The target was a beta-galactosidase-like protein from Mycoplasmopsis, possibly a single domain of it. Its site spanned strands and loops where hydrophobic and charged side chains lay close together.

Target sequence: MIFDSLKNIDKYQTKYPEVNHALSLLKEIKFDELKLGPNIINEAIKVVKLDFQDAYPELKFGEVHEKFVDIHVYGGTCDEIIYYDEDLHFTKDDILLEDLTYDLYLVKVKEYTNKIILKPNTFALFFPGEFHAPKISNQKFTKINKYVVKIKVN

Starting binder, an 85-residue minibinder: MSELEERMLRRAEAQLERAMRELDEERREELRKLKEIKMDADSGIVVFIFEDPDGGKAFIAILIDPEDEDEDAPAFVVFGRSRDR

A model of the two together, with the target as the first chain:
Amino acid sequence: MIFDSLKNIDKYQTKYPEVNHALSLLKEIKFDELKLGPNIINEAIKVVKLDFQDAYPELKFGEVHEKFVDIHVYGGTCDEIIYYDEDLHFTKDDILLEDLTYDLYLVKVKEYTNKIILKPNTFALFFPGEFHAPKISNQKFTKINKYVVKIKVN
Amino acid sequence: MSELEERMLRRAEAQLERAMRELDEERREELRKLKEIKMDADSGIVVFIFEDPDGGKAFIAILIDPEDEDEDAPAFVVFGRSRDR
Repeated sequence: MIFDSLKNIDKYQTKYPEVNHALSLLKEIKFDELKLGPNIINEAIKVVKLDFQDAYPELKFGEVHEKFVDIHVYGGTCDEIIYYDEDLHFTKDDILLEDLTYDLYLVKVKEYTNKIILKPNTFALFFPGEFHAPKISNQKFTKINKYVVKIKVN
Repeated sequence: MSELEERMLRRAEAQLERAMRELDEERREELRKLKEIKMDADSGIVVFIFEDPDGGKAFIAILIDPEDEDEDAPAFVVFGRSRDR
């Protein structure tokens, strides 16, 4: 995983050309001009604009992808807690939902481990296999604006 | 299924029904196609899994405090779609 300020994007080069392209685009993209929902960039990259999303309490589950890299970008209103684990081991008994068409595993955990707080001008990148539980807040009735860049990697 | 799991499912189904009453008719019809229920009674989580007519799966996750003795207490209810994740 990577968590940093948007101004530090040039520090990062990954083994995935598609991800490096997406990181480059983040420097130039006018997020406020995107349409709500998916914005297709190319065959590998889309940017999803999400406004007024309900935040969750700690639900004791999160997401794993096998074929996509996710980049979460701060979208306004309030800070977002994202829990993560780069090395989570799980079994079939831990899977709450599996959707291979959309490359999604929802995985239960006994407790969360690591966290970041997505703040103005920051991003969080999760590689394939990395557990993440986004959209968490400890404040009731919190709405979250965010952008999620989804990059298909082979 | 254990007695604990049966109680948690009963509470979750009541919360699901309450949440469904607040949805419009189109959304309620979509959710009639329940595919699967997954639960963890120790953590108080129950996940109802449906077909998403726009592709993939939809889910309603319900978090119930297992220590709350009021079975009618509001639960935390989360709607999601695999295509949005």

All structures and binding effects described here were computed rather than measured. Each variant altered the parent sequence, meaning the best binder so far, and substitutions were carried forward only where stated.

## Variant 1

The binder's Asp40 was changed to Leu, Phe59 to Leu and Arg83 to Met. On the target, Asp40 had formed a salt bridge with Lys108, Phe59 had touched Leu97 and Leu106, and Arg83 had met Tyr102. Following these substitutions, predicted binding was far weaker. No reliable pose emerged; losing either the charge pair or the aromatic ring may have contributed.

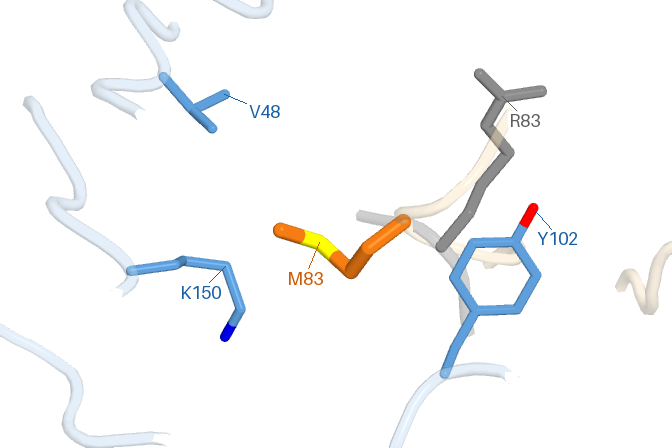
Arg83 to Met, overlaid on the parent's pose near target Val48, Tyr102 and Lys150, with the old side chain gray, the new one orange and target residues blue. These views use one predicted model apiece and draw its polar contacts as dashes; the text goes by what most predictions agree on, which may be fewer bonds.

## Variant 2

Ser43 became Thr, Gly56 became Lys and Ser82 became Asn. Ser43 had lacked stable contacts, Gly56 had grazed target Asp99 and Tyr102, and Ser82 had touched target Leu104 and hydrogen-bonded to Asp99. Together, the substitutions appeared to disfavor modelled binding strongly. The binder could not be placed confidently, perhaps because larger side chains crowded the target's Asp99 region.

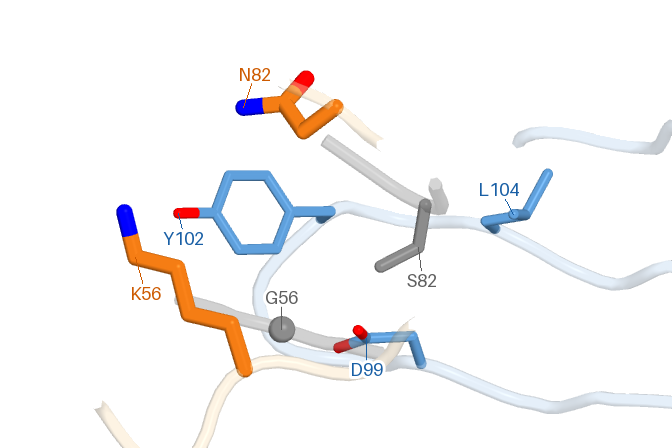
Ser82 to Asn and Gly56 to Lys, overlaid on the parent's pose near target Asp99, Tyr102 and Leu104.

## Variant 3

Phe59 to Leu and Ser82 to Asn were combined with Phe76 to Glu, whose ring had rested on target Tyr56 and Pro57. In the parent sequence, this set seemed highly unfavorable to predicted binding. Again no dependable pose formed, and all three substitutions remained suspects.

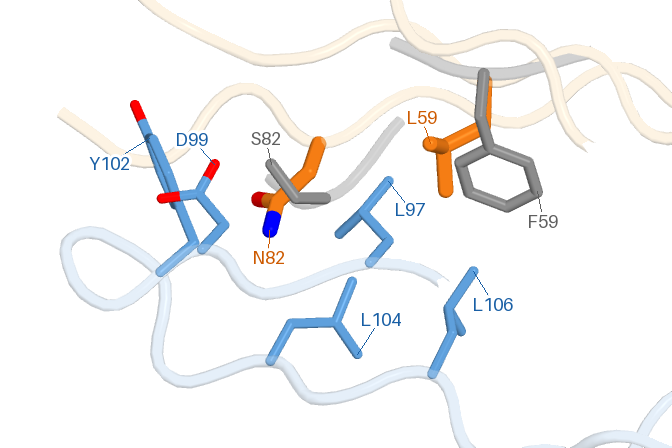
Ser82 to Asn and Phe59 to Leu, overlaid on the parent's pose near target Leu97, Asp99, Leu104 and Leu106.

## Variant 4

Ala61 became Val, Phe79 became Val and Arg83 became Leu. They had touched target Phe61, Tyr56 (faintly) and Tyr102, respectively. Relative to the parent sequence, the trio was predicted to be neutral. Val79 lost contact, but Val61 and Leu83 kept their partners, suggesting that position 83 needed no charge.

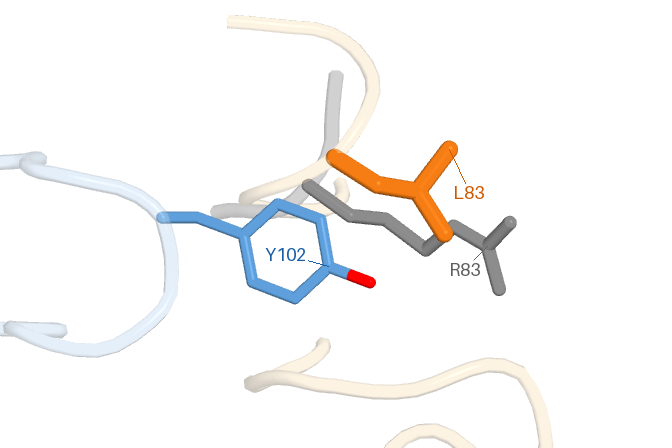
Arg83 to Leu beside target Tyr102.

## Variant 5

Lys38, lying against target Leu96 from the binder's first strand, became Gln. Afterward, the binder was expected to bind about as strongly as before. Gln38 kept that contact, which probably relied on the side chain's carbons more than its charge.

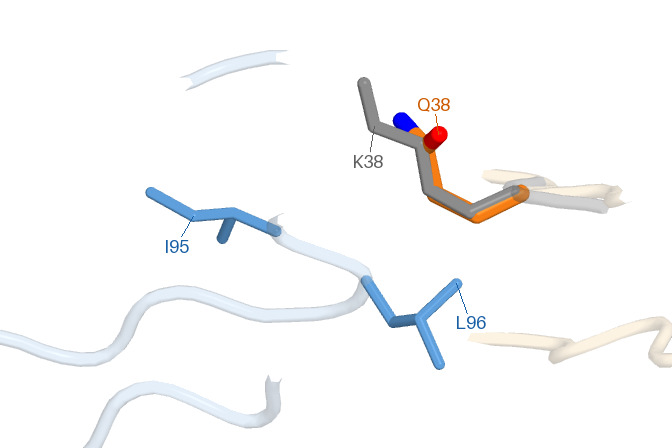
Lys38 to Gln beside target Ile95 and Leu96.

## Variant 6

Lys57 became His. In the third strand, the lysine had touched target Leu97 and formed hydrogen bonds with Asp99 and the Glu98 backbone. On its own, this substitution appeared binding-neutral in the model. His57 lost the Glu98 bond but added another to Asp99, possibly an even trade.

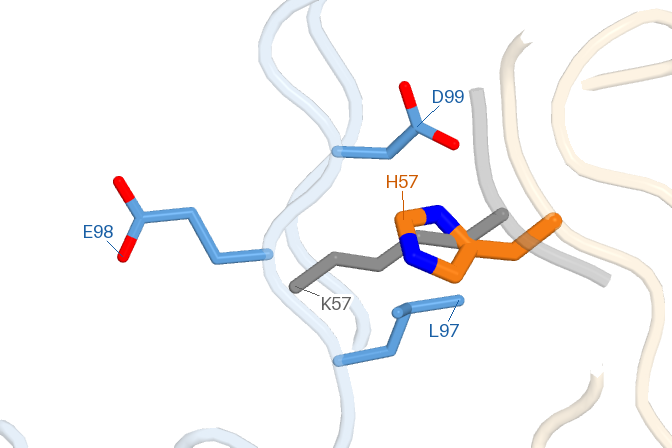
Lys57 to His beside target Leu97, Glu98 and Asp99.

## Variant 7

Leu63, a third-strand residue touching target Leu59, became Gln. In the parent sequence, this seemed favorable to predicted binding, and it was carried forward. Gln63 still touched Leu59, but also reached target Lys60 and hydrogen-bonded to its backbone. The amide probably satisfied a loop backbone group that leucine could not.

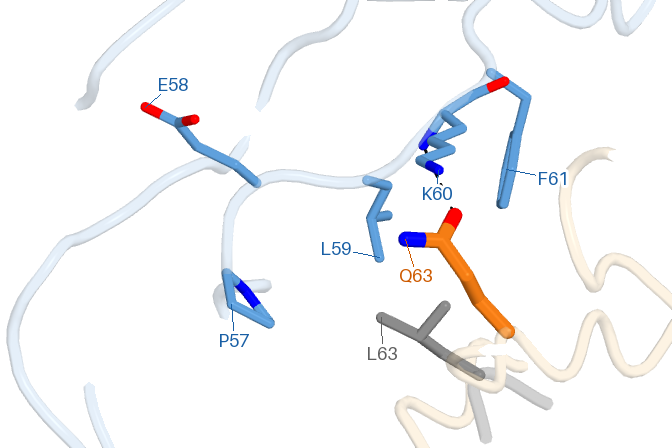
Leu63 to Gln beside target Pro57 through Phe61.

## Variant 8

Asp42 became Glu, Ile45 became Val and Arg85 became Gln. Asp42 had lacked steady contacts, and Ile45 had touched target Lys60, Phe61 and Leu96. Arg85 had touched target Leu104, bonded to Lys150 and salt-bridged Glu63, but lay near the positive Lys135.

The set was predicted to benefit binding and joined the parent sequence. Glu42 brushed target Lys110, and Val45 kept Phe61 and Leu96. Gln85 lost the salt bridge, while its backbone bonded to target His65 as well as Lys150. Relief of charge repulsion may have helped, though no substitution was isolated.

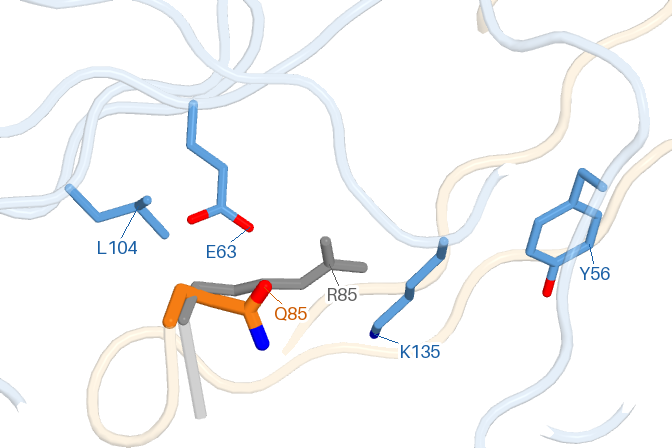
Arg85 to Gln among target Tyr56, Glu63, Leu104 and Lys135.

## Variant 9

Phe59 became Tyr, Phe76 became Thr and Ser82 became Ala. On the target, Phe59 had covered Leu97 and Leu106, Phe76 had spanned Tyr56 through Leu59, and Ser82 had hydrogen-bonded to Asp99.

Following these substitutions, predicted binding was stronger, and all three were kept. Tyr59 retained both leucines, Thr76 touched Pro57 and Leu59, and Ala82 nestled against Asp99, Tyr102 and Leu104. Binder Arg27 gained a salt bridge with target Asp54, and Gln85 a hydrogen bond with target Glu63. Credit could not be divided, but smallness seemed more important than hydrogen bonding at position 82.

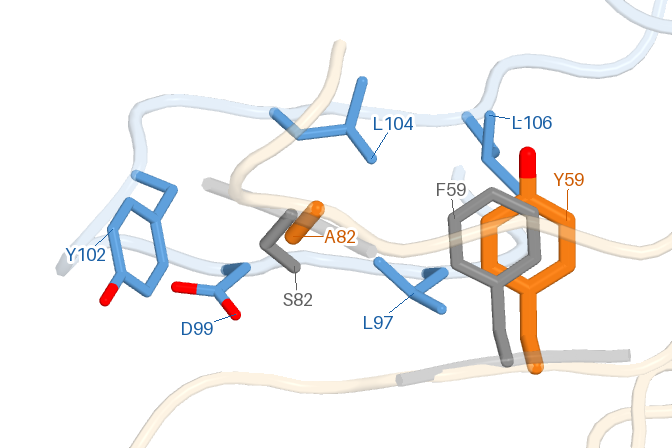
Ser82 to Ala and Phe59 to Tyr beside target Leu97, Asp99, Tyr102, Leu104 and Leu106.

## Variant 10

Arg27 became Lys, Ser43 became Thr and Ile62 became Val. Arg27 had paired with target Asp54, Ser43 had touched target Lys60, and Ile62 had no steady partner. Together, they appeared neutral for modelled binding. Thr43 added target Lys108 while Lys27 lost the salt bridge, which therefore seemed dispensable.

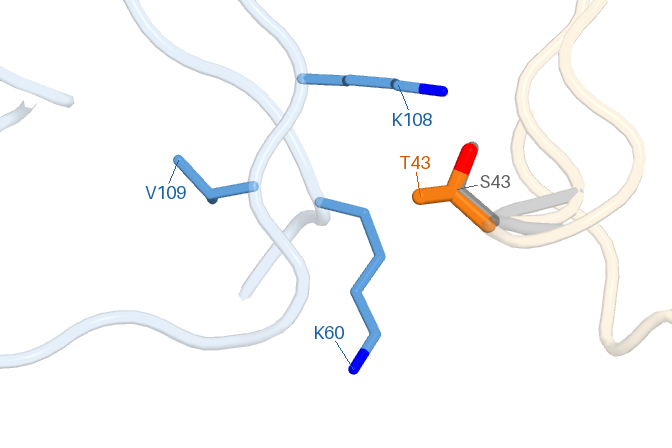
Ser43 to Thr near target Lys60, Lys108 and Val109.

## Variant 11

Glu6 became Lys, Lys38 became Arg and Val47 became Met. Glu6 had no stable contact, while the others had touched target Leu96. The combination seemed inconsequential for predicted binding. Arg38 bonded to the target's Ile95 backbone and Met47 also reached Leu97, without evident benefit.

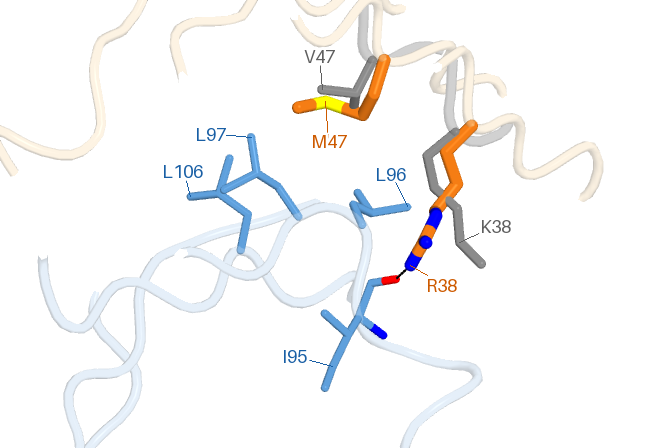
Val47 to Met and Lys38 to Arg near target Ile95, Leu96, Leu97 and Leu106.

## Variant 12

The same two substitutions facing target Leu96, Lys38 to Arg and Val47 to Met, accompanied Lys33 to Glu, at a loop position without steady contacts. The set was likely neutral for computed binding. Met47 now reached target Phe61 instead of Leu97, suggesting that it had no single preferred niche.

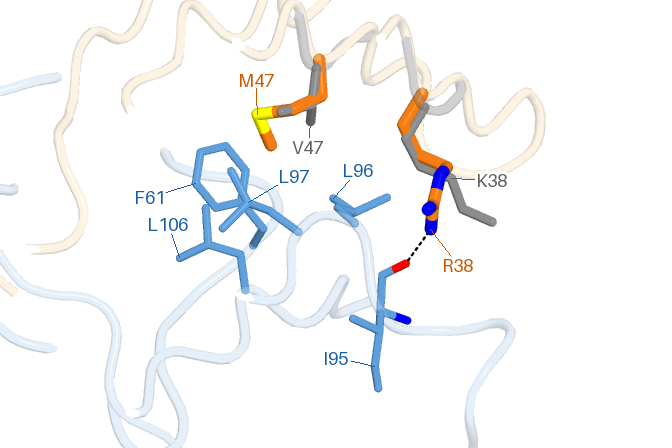
Val47 to Met and Lys38 to Arg near target Phe61, Ile95, Leu96 and Leu97.

## Variant 13

Lys38 to Arg was combined with Ile49 to Met and Gly55 to Ser. Ile49 had touched target Leu97, and Gly55 had grazed target Thr101. Afterward, predicted binding was weaker. Met49 kept Leu97 and Ser55 brushed Tyr102, but binder Lys57 lost Leu97, and the Arg27 salt bridge and a Gln85 hydrogen bond vanished. Since Arg38 had been tolerated, the other two were likelier causes.

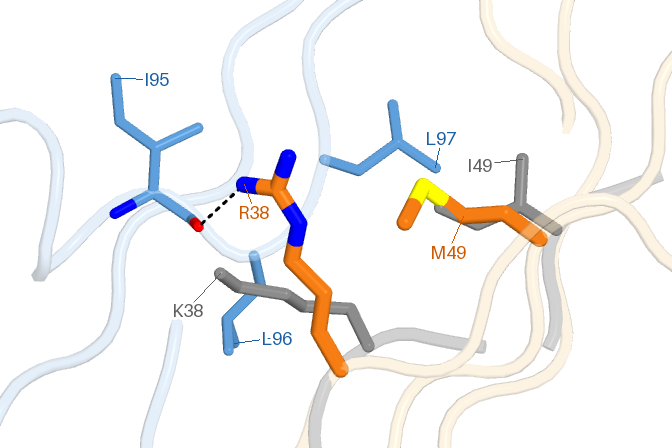
Lys38 to Arg and Ile49 to Met beside target Ile95, Leu96 and Leu97.

## Variant 14

Tyr59 became Trp, Gln63 became Lys and Phe79 became Ile. On the target, Tyr59 had covered Leu97 and Leu106, Gln63 had bonded to the Glu58 and Lys60 backbones, and Phe79 had grazed Tyr56. Together, they appeared to disfavor modelled binding strongly. Trp59 added Leu104 and Ile79 made a backbone bond to Tyr56, but Lys63 lost both hydrogen bonds. That loss, or tryptophan's bulk, may have been responsible.

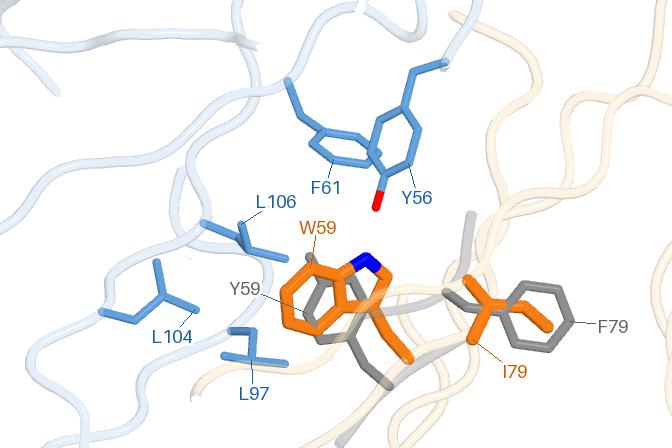
Tyr59 to Trp and Phe79 to Ile near target Tyr56, Phe61, Leu97, Leu104 and Leu106.

## Variant 15

Arg27 became His, Asp40 became Trp and Glu42 became Asp. The first two had formed salt bridges with target Asp54 and Lys108, and Glu42 had brushed target Lys110. The set seemed highly unfavorable to predicted binding. Trp40 touched target Leu96 and Lys108, but both bridges disappeared. Losing Arg27's bridge had been tolerated before, pointing tentatively to position 40.

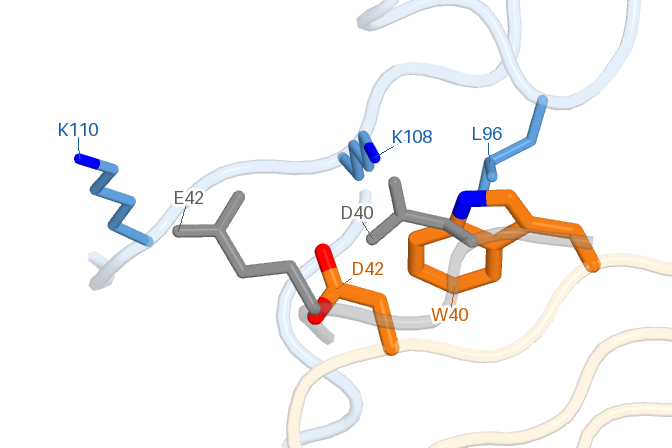
Asp40 to Trp and Glu42 to Asp near target Leu96, Lys108 and Lys110.

## Variant 16

Gln63 became Met, Thr76 became Lys and Arg83 became Asn. On the target, Gln63 had bonded to the loop backbone, Thr76 had touched Pro57 and Leu59, and Arg83 had met Tyr102. The trio was predicted to be detrimental. Asn83 kept Tyr102, and Lys76 traded Leu59 for a bond to the Glu58 backbone. Met63 preserved packing but lost its hydrogen bonds, a plausible cause.

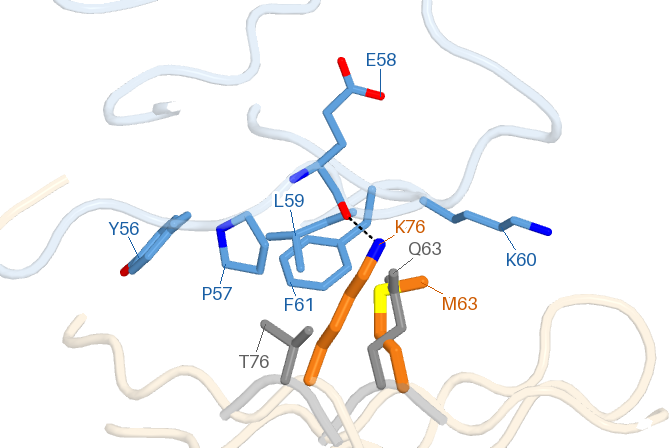
Gln63 to Met and Thr76 to Lys beside target Tyr56 through Phe61.

## Variant 17

Val45, lying against target Phe61 from the second strand, became Glu. Following this substitution, predicted binding was far weaker. Glu45 only skimmed target Leu59, Phe61, Leu96 and Lys108, and binder Gln63 lost its Lys60 bond. A carboxylate was probably costly to desolvate among these mostly hydrophobic neighbors.

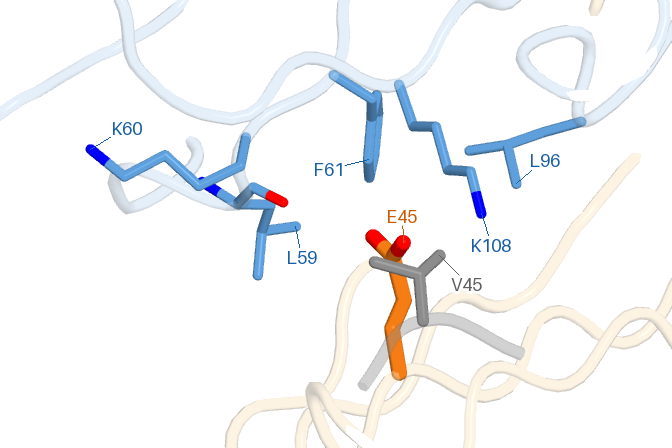
Val45 to Glu among target Leu59, Lys60, Phe61, Leu96 and Lys108.

## Variant 18

Lys38, resting on target Leu96, became Arg. On its own, this appeared binding-neutral in the model. Arg38 kept Leu96 and again bonded to the target's Ile95 backbone, perhaps merely replacing a bond to water.

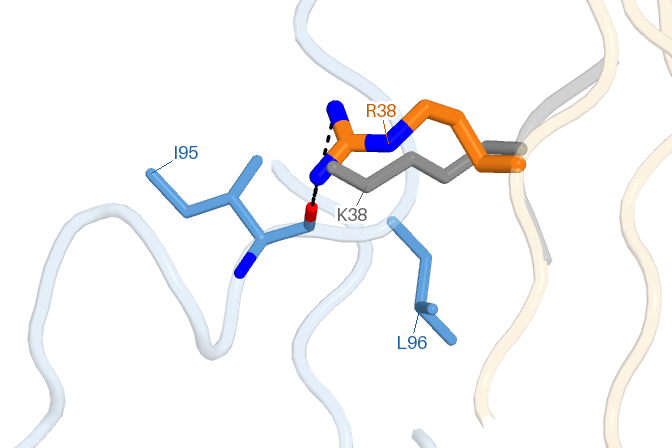
Lys38 to Arg beside target Ile95 and Leu96.

## What the predictions favored

Variant 9 was the best overall, with a confidently modelled interface and predicted binding far better than the starting binder's. It carried Asp42 to Glu, Ile45 to Val, Phe59 to Tyr, Leu63 to Gln, Phe76 to Thr, Ser82 to Ala and Arg85 to Gln.

Final sequence: MSELEERMLRRAEAQLERAMRELDEERREELRKLKEIKMDAESGVVVFIFEDPDGGKAYIAIQIDPEDEDEDAPATVVFGRARDQ

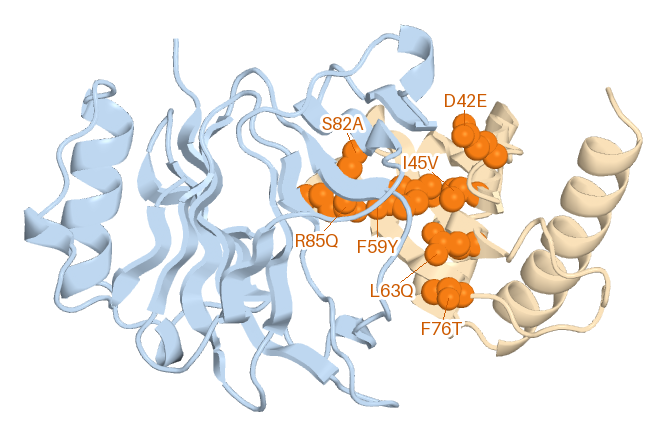
The final complex, with the target pale blue, the binder pale orange and side chains differing from the start as orange spheres.

The predictions favored hydrophobic strand residues, including binder Val45, Val47, Ile49 and Val78, over the target's Leu59, Phe61, Leu96 and Leu97. Single substitutions gave the clearest lessons: Gln at binder position 63 to hydrogen-bond with the target's loop backbone, and no Glu at 45.

Combined substitutions suggested, less certainly, Tyr or Phe at binder position 59, Asp at 40 facing target Lys108, a small residue at 82 and a neutral amide at 85. Binder positions 38 and 83 tolerated some variety. The predictions argued for avoiding charge on the hydrophobic patch, extra bulk at positions 40, 59 and 82, and side chains at 63 that gave up the backbone hydrogen bonds.